An arginine, flanked by a glutamine and a histidine, stands amid the helical site where an antibody Fv meets its target, a spore coat protein from Desulfuribacillus. Every structure and binding effect described here is computed, not measured.

Target: MSNMSPMKQMTLSEKDLMYINDELNTELLMVKRYHEAAQQVTDQELQHAFRQACDMHQRHYQTILSHLQGMSQGQMQ

Starting antibody: VH: QVQLVQSGAEVKKPGSSVKVSCKASGYTFKNYNIHWVRQAPGQGLEWIGYISPVFDFSEYNQNFKDKATITADESTNTAYMELSSLRSEDTAFYFCARSFNVIDYWGQGTTVTVSS VL: DIQLTQSPSSLSASVGDRVTMSCKSSQSLLDSDLQKNGLAWYQQKPGKAPKLLIYWASNLQSGVPSRFSGSGSGTDFTLTISSLQPEDIATYYCHQEFSGGTFGGGTKLEIK

Structure prediction before any mutation:
């Protein structure tokens, strides 16, 4: 009944860590890009929109990082 | 244990500047934002701005964009807030506070008094 | 520029009363991806730094008595004290980190 090899099912924590790190890096890039965009534009409505996007990605970055910290703590236990 | 320790009280003349420090310990400094918040005598809490060491930028309340400068030194785990062109209306209690989507720890506060 | 309007500005109640206070935001604080509202409640006693009570609108901070609760979503939020105690005399602030970090004007709570 079990047809999956151990190699095909990498340990959940290793796969989760790789995925979380990739998402964390993506959010970091978005924060920096929206911050730079907000500094470059002169239209106030665009500045506001880019700042809001920057703020959103900061929230997501911190949320993702807390999951990564929780998984690292659990693995050490 | 998380601690935010602020520099001591300041008495300043109008037109001068002041720089308040906030030394952090007990956590990974780079990962948390540091907010600065003031409270004038008998008044509510007024947000000044924050610095994010990991993203390497500061954001300000529009009312403080030309008044406050917020910086951080990761080598000493210390955030700074500088107020320029001080006026008597800047007399207040100034807090630093760390944030990870929510402010959860505050410094003890620093009194800045601006008087002629 | 998110504005937070708290009401009432002051309020007086008796020990044991159920107390509610309001925070209204000029725009939604809901992050639709996280399904969380970037709104927190703080208690401040005279001469002290504020103390976190509620985060993400409804999550009780560790070490805070269970008589405190938060509710609401979007633009309308409520802090409730289910049975007022003498040590709850304070000023209560809402605070948002959805964009920037503005505070409401506060609600001063006194006991009759």
């Amino acid at each position: 009944m079990s047809n999956m090899s151990p190699m095909k099912q990498m340990t959940l924590s290793e796969k989760d860590l790789m995925y979380i790190n990739d998402e964390l890096n993506t959010e970091l890039l978005m924060v920096k890009r929206y911050h730079e965009a907000a500094q470059q534009v002169t239209d106030q409505e665009l500045q506001h929109a880019f700042r809001q996007a920057c703020d959103m990605h900061q929230r997501h970055y911190q949320t993702i990082l807390s999951h990564l910290q929780g998984m690292s703590q659990g693995q050490m236990q | 244990q998380v601690q935010l320790v602020q520099s001591g009280a300041e008495v300043k003349k109008p037109g001068s500047s002041v720089k308040v420090s906030c030394k952090a310990s007990g956590y990974t400094f780079k990962n948390y934002n540091i907010h600065w918040v003031r409270q004038a005598p008998g008044q509510g809490l007024e947000w000044i701005g924050y610095i994010s060491p990991v993203f390497d930028f500061s954001e300000y309340n529009q009312n403080f964009k030309d008044k406050a400068t917020i910086t951080a030194d990761e080598s000493t785990n210390t955030a700074y807030m500088e107020l320029s062109s001080l006026r008597s209306e800047d007399t207040a209690f100034y807090f630093c506070a760390r944030s990870f989507n929510v402010i959860d720890y505050w410094g003890q506060g620093t009194t800045v008094t601006v008087s002629s | 520029d998110i504005q937070l309007t708290q009401s009432p500005s002051s309020l007086s109640a008796s020990v044991g009363d159920r107390v509610t206070m309001s925070c209204k935001s000029s725009q939604s604080l809901l992050d639709s991806d996280l399904q969380k509202n970037g709104l927190a409640w703080y208690q401040q006693k005279p001469g002290k730094a504020p103390k976190l009570l509620i985060y993400w609108a409804s999550n009780l901070q560790s070490g805070v008595p269970s008589r405190f609760s938060g509710s609401g979503s979007g633009t309308d939020f409520t802090l409730t004290i289910s049975s007022l105690q003498p040590e709850d005399i304070a000023t209560y602030y809402c605070h948002q980190e959805f964009s920037g970090g503005t505070f409401g004007g506060g609600t001063k709570l006194e006991i009759k």

Numbering is sequential along each chain. Antibody residues are marked heavy or light, and unmarked residues are the target's. Each round modifies the best design so far, the parent sequence.

What comes of heavy N to Q at position 31 and light L to P at position 34? The asparagine rests against L65, the leucine against H60 and T63. The variant ranks lower. Glutamine keeps L65, but proline only grazes T63, and heavy N101 loses hydrogen bonds to R59 and Q62. Proline may distort the light loop and unsettle its neighbours.

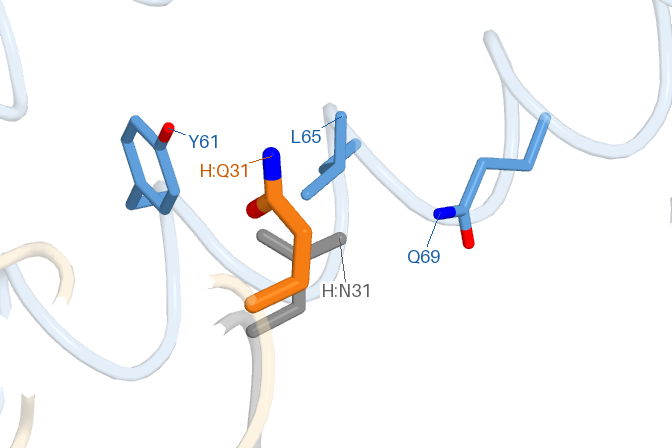
Heavy N to Q at position 31 near Y61, L65 and Q69, with the old side chain gray, the new orange and target residues blue. Here and below, any dashes link polar atoms that lie close in one sampled model; the text goes by what most predictions agree on, which may be fewer bonds.

How about heavy N to F at position 33 and N to Y at position 101? The first skims Q58 and Q62, while the second hydrogen-bonds with R59, Q62 and T63. Binding is predicted to weaken. Phenylalanine adds little and tyrosine merely leans on R59, suggesting that bulk cannot replace those polar links.

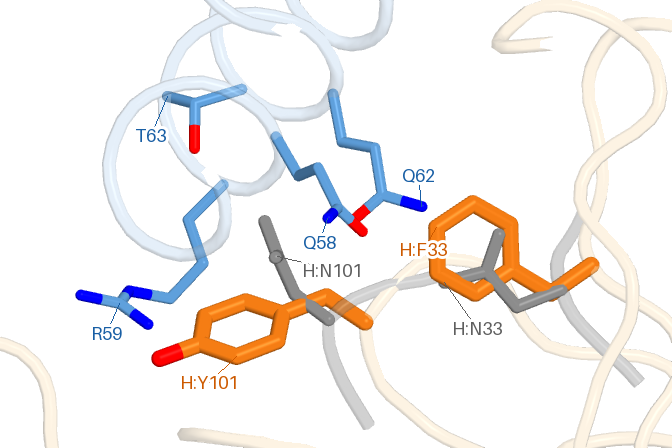
Heavy F33 and Y101 replacing asparagines near Q58, R59, Q62 and T63.

What follows from heavy F to P at position 55 and light F to R at position 98? The heavy ring contacts L28, V31, Q58 and Y61, and the light residue holds R59. This design ranks far lower. No reliable complex emerges, so contacts cannot explain why, though arginine might repel R59.

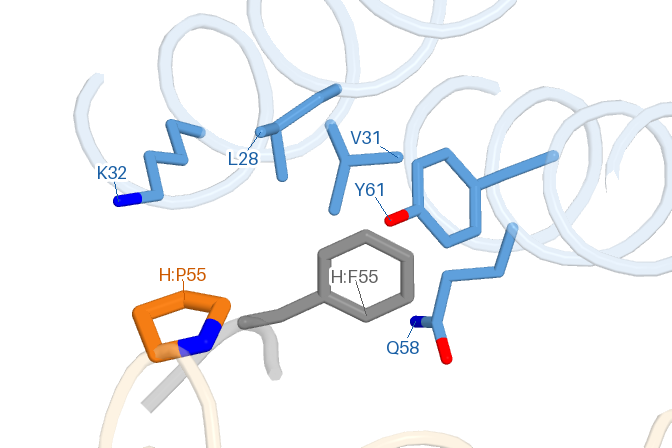
Heavy F to P at position 55, overlaid on the earlier pose near L28, V31 and Y61.

What if heavy F to V at position 55 joins heavy N to T at position 101 and light S to N at position 99? These touch, respectively, the L28 patch, the trio R59, Q62 and T63, and D55. The result is predicted to bind much more weakly. Valine reaches only V31, threonine only Q62, and the hydrogen bond to D55 disappears. The losses probably add up.

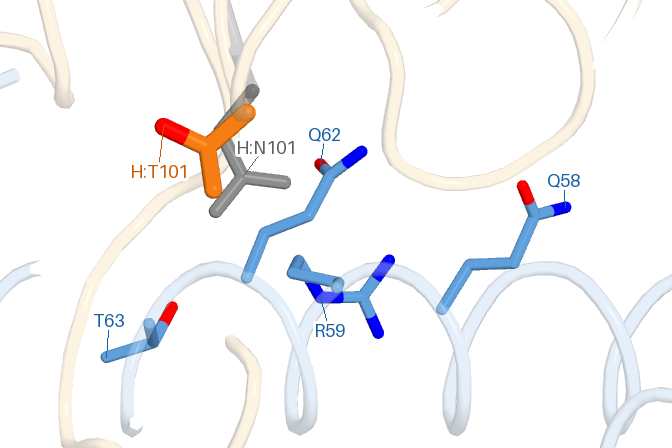
Heavy N to T at position 101 near R59, Q62 and T63.

How do heavy N to A at position 31 and light D to F at position 31 fare? The asparagine meets L65, while the aspartate forms a salt bridge with R59 and a hydrogen bond with H60. They rank far lower. Alanine hardly reaches the target, phenylalanine lies against D55 and R59, and the antibody shifts. Light D33 takes over the salt bridge, apparently an inadequate substitute.

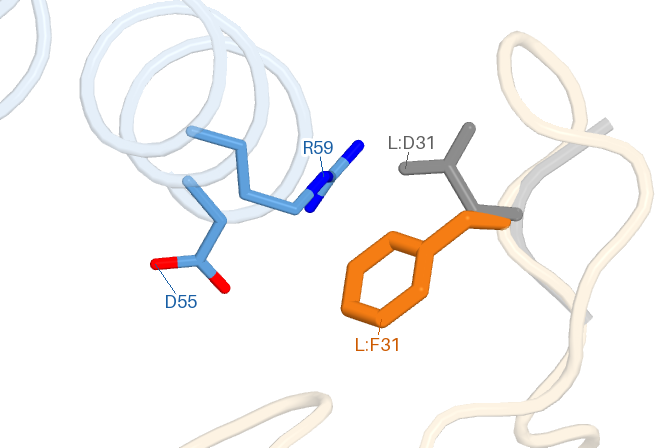
Light D to F at position 31 near D55 and R59, with the old antibody overlaid on the new pose.

What happens with heavy F to V at position 57, light D to T at position 33 and light L to I at position 34? The ring contacts V31, H35, C54 and Q58; both light residues touch H60, and the leucine also T63. This variant is predicted to bind more tightly and becomes the parent sequence. Valine keeps H35, threonine keeps H60, and isoleucine meets R59. Heavy Y50 settles against Q58 and heavy F55 gains a backbone hydrogen bond to K32, so the combination may let neighbouring residues seat better.

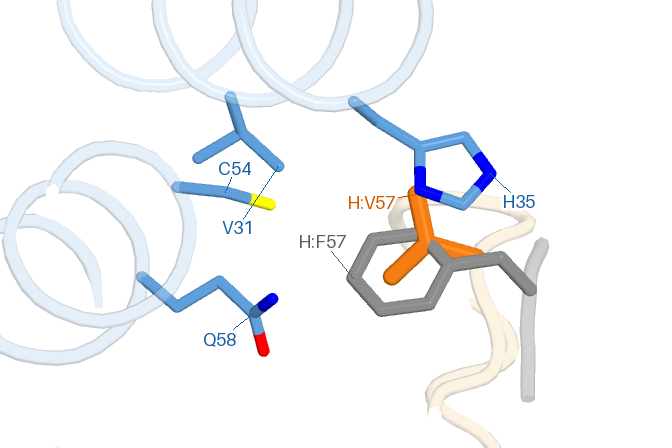
Heavy F to V at position 57 near V31, H35, C54 and Q58.

What of heavy Y to F at position 50, heavy S to N at position 58 and light I to V at position 34? Tyrosine hydrogen-bonds to D55 and Q58, serine brushes H35, and isoleucine contacts R59. The ranking falls. Valine moves to T63, asparagine stays peripheral, and phenylalanine loses both hydrogen bonds, making the missing hydroxyl a likely cause.

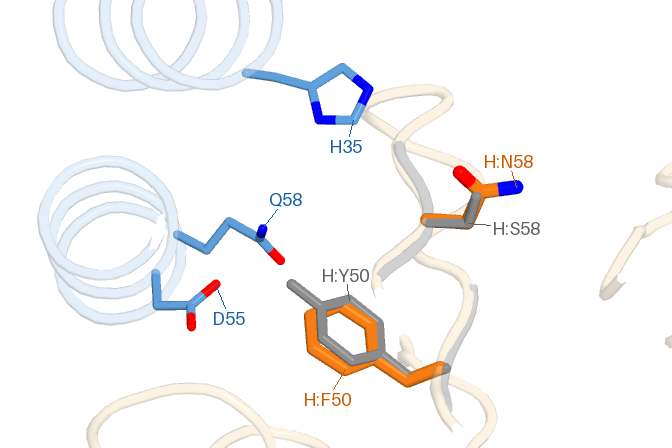
Heavy F50 and N58 replacing tyrosine and serine near H35, D55 and Q58.

And heavy S to N at position 58, with heavy D to Q at position 104 and light Y to A at position 55? The serine brushes H35, and the others make no lasting contact. Predicted binding is about the same, and the parent sequence stays. Asparagine skims H35 and R51, and all three positions seem too peripheral to matter much.

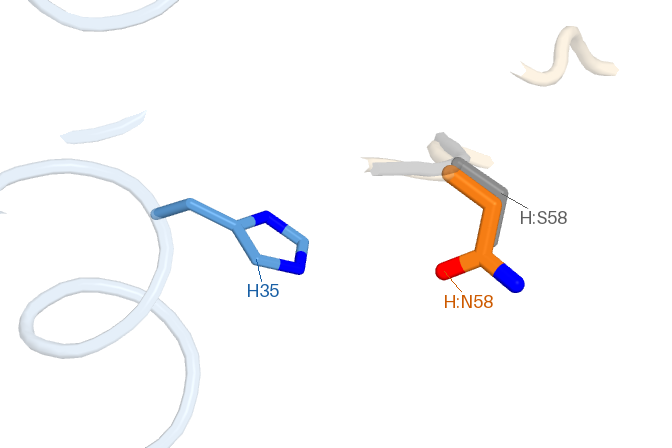
Heavy S to N at position 58 near H35.

Where do heavy Y to M at position 50 and F to W at position 55 lead? Tyrosine bonds with D55 and Q58, and phenylalanine covers the L28 patch. The pair ranks lower. Tryptophan preserves the old contacts and also presses on K32, but methionine gives up the hydrogen bonds, again implicating the loss of tyrosine.

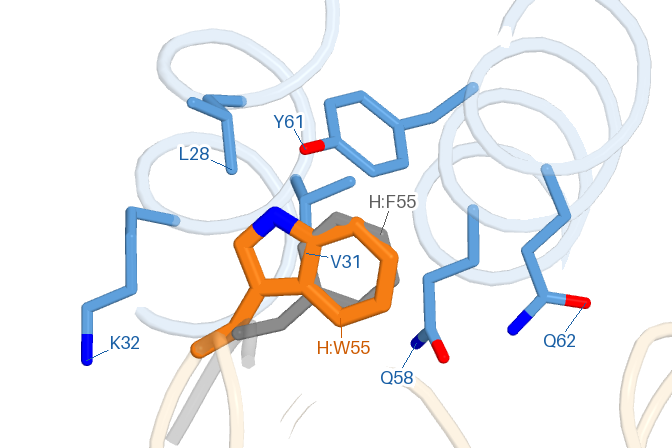
Heavy F to W at position 55 near L28, V31, K32 and Y61.

How does a round with heavy N to S at position 31, light K to T at position 36 and light S to R at position 99 go? The asparagine grazes Q62 and L65, the lysine has no stable partner, and light S99 touches Q52 and hydrogen-bonds to D55. Weaker binding is predicted. The first two positions remain marginal, while arginine lies along H48, R51 and Q52 without pairing with D55, perhaps because it is too long.

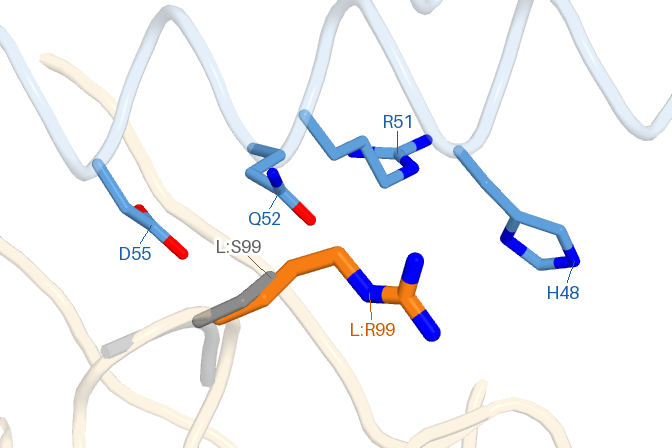
Light S to R at position 99 near H48, R51, Q52 and D55.

What about heavy N to T at position 31 and light D to S at position 31? The asparagine skims Q62 and L65, and the aspartate engages R59 and H60. The design ranks much lower. Threonine meets L65, but serine scarcely reaches R59 and the antibody shifts. As with phenylalanine here, losing the negative charge is the likely cost.

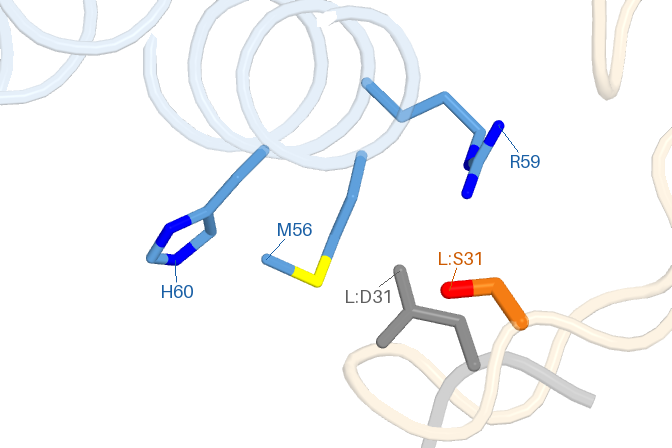
Light D to S at position 31 near M56, R59 and H60.

What results from heavy N to I at position 31, heavy F to Y at position 55 and light Q to N at position 27? The originals respectively graze Q62 and L65, cover the L28 patch, and hydrogen-bond to Q52. The variant is predicted to bind more weakly. Isoleucine makes only glancing contacts, tyrosine keeps just L28 and K32, and the Q52 bond vanishes. Either the added hydroxyl or the shortened light side chain could be responsible.

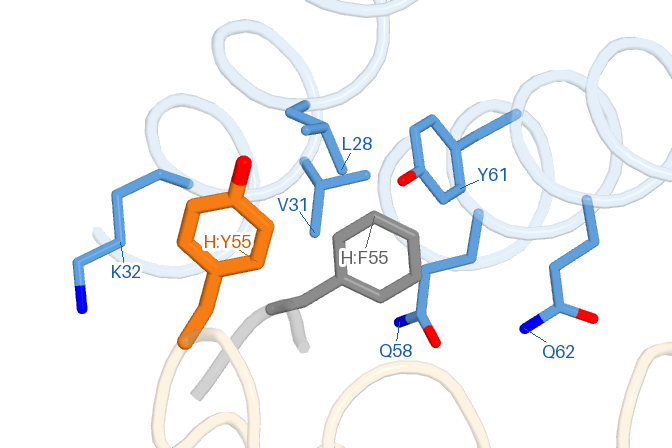
Heavy F to Y at position 55 near L28, V31, K32 and Y61.

How do heavy E to S at position 59, heavy F to P at position 100 and light Q to N at position 27 compare? Glutamate sits near the similarly charged D55, phenylalanine spans Q62, L65 and S66, and glutamine bonds to Q52. They rank lower. All three replacements make only faint contact, so the lost interactions probably outweigh any relief from repulsion.

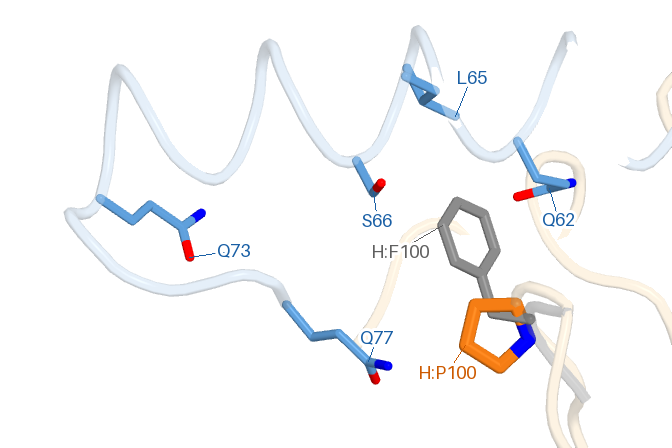
Heavy F to P at position 100 near Q62, L65 and S66.

What do heavy N to Y at position 33 and F to L at position 55 bring? Asparagine skims Q58 and Q62, while phenylalanine covers the L28 patch and bonds to K32 through its backbone. Predicted binding is far weaker. Tyrosine gains a hydrogen bond to Q58, but leucine loses V31 and K32. The patch may prefer a flat ring, or tyrosine may crowd the interface.

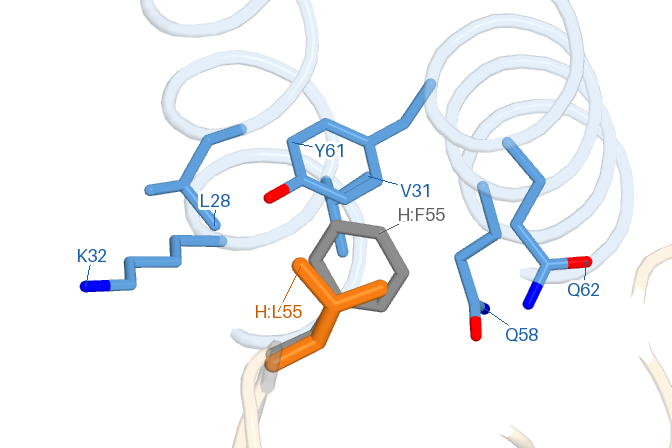
Heavy F to L at position 55 near L28, V31, K32 and Y61.

What happens after heavy S to F at position 52 and light N to D at position 59? Serine just brushes Q58, and asparagine has no lasting target contact. The variant ranks higher, and both changes enter the parent sequence. The new ring lies against L28, Q58 and Y61, heavy F55 releases V31 and Q58, and heavy N31 gains hydrogen bonds to Y61 and Q62. Since the aspartate stays clear of the target, better nonpolar packing is the likelier cause, although neither change is tested alone.

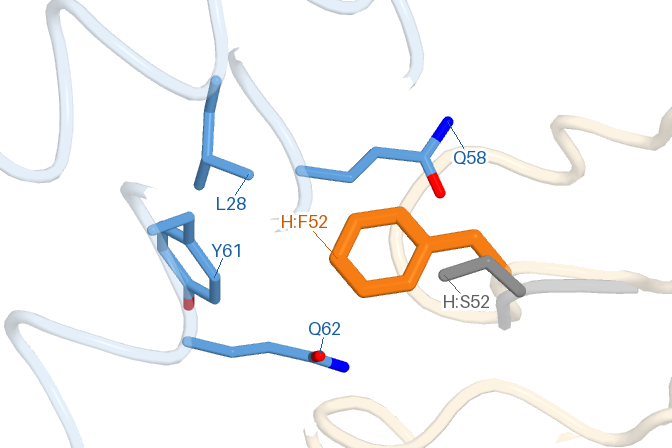
Heavy S to F at position 52 near L28, Q58 and Y61.

How about heavy F to N at position 100 and light F to Q at position 98? The first ring spans Q62, L65 and S66, and the second flanks R59. This pair ranks lower. Asparagine hardly touches the target and glutamine keeps only the backbone hydrogen bond to R59, suggesting that amides cannot replace the rings' broad surfaces.

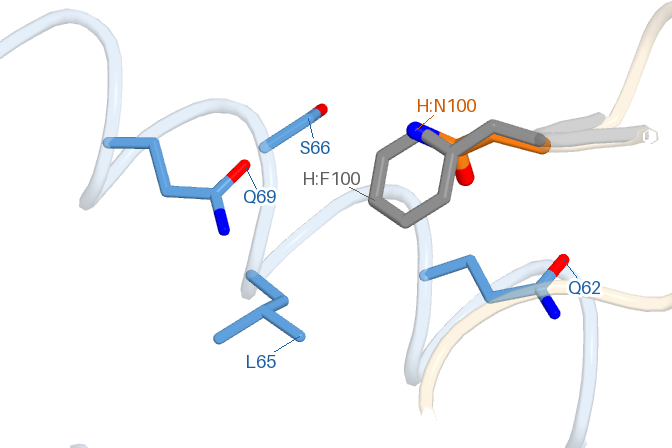
Heavy F to N at position 100 near Q62, L65 and S66.

What comes of heavy F to S at position 100, heavy N to Y at position 101 and light D to Y at position 31? Together the originals engage R59, H60, Q62, T63, L65 and S66. The ranking drops steeply. With no dependable complex there are no new contacts to read, but removing packing, hydrogen bonds and a salt bridge together plausibly undoes the interface.

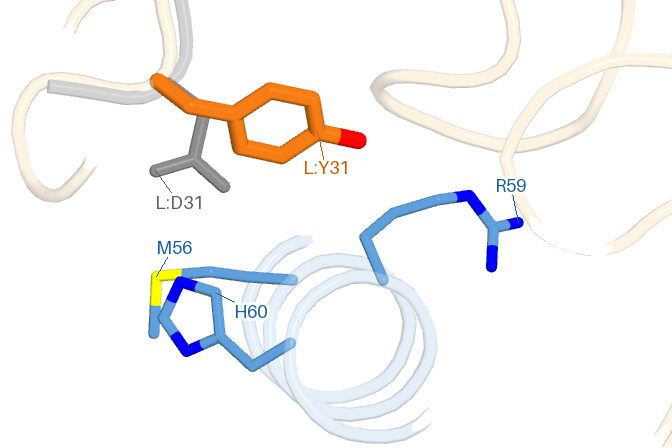
Light D to Y at position 31 near M56, R59 and H60.

Which design ranks highest overall? It carries heavy F52 and V57 with light T33, I34 and D59, and is predicted to bind more tightly than the start, through a confidently modelled interface.

Final antibody: VH: QVQLVQSGAEVKKPGSSVKVSCKASGYTFKNYNIHWVRQAPGQGLEWIGYIFPVFDVSEYNQNFKDKATITADESTNTAYMELSSLRSEDTAFYFCARSFNVIDYWGQGTTVTVSS VL: DIQLTQSPSSLSASVGDRVTMSCKSSQSLLDSTIQKNGLAWYQQKPGKAPKLLIYWASDLQSGVPSRFSGSGSGTDFTLTISSLQPEDIATYYCHQEFSGGTFGGGTKLEIK

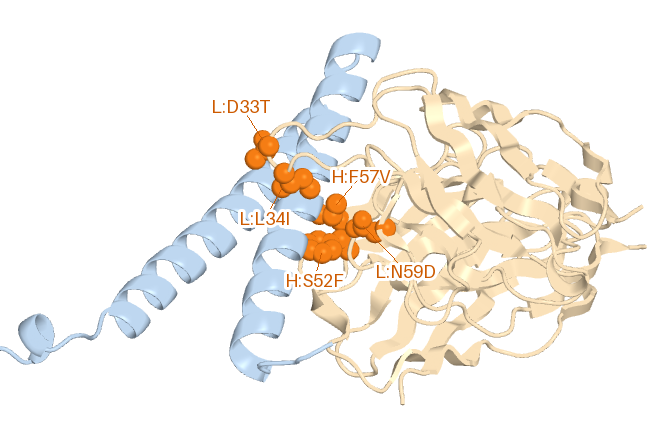
The final complex, with the target pale blue, the antibody pale orange and changed side chains as orange spheres.

What does this target want from a binder? Because changes come in groups, each preference is an inference. Around R59, the predictions favor an acidic light D31, an aromatic light F98 and a compact, hydrogen-bonding heavy N101. They favor hydroxyls at heavy Y50 and light S99 facing D55, phenylalanines at heavy 52 and 55 over the L28 patch, and another at heavy 100 against L65, with a smaller valine at heavy 57. They disfavor removing the charge at light 31, replacing those phenylalanines, placing proline at contacting loop positions, and trading well-placed hydrogen bonds for bulk.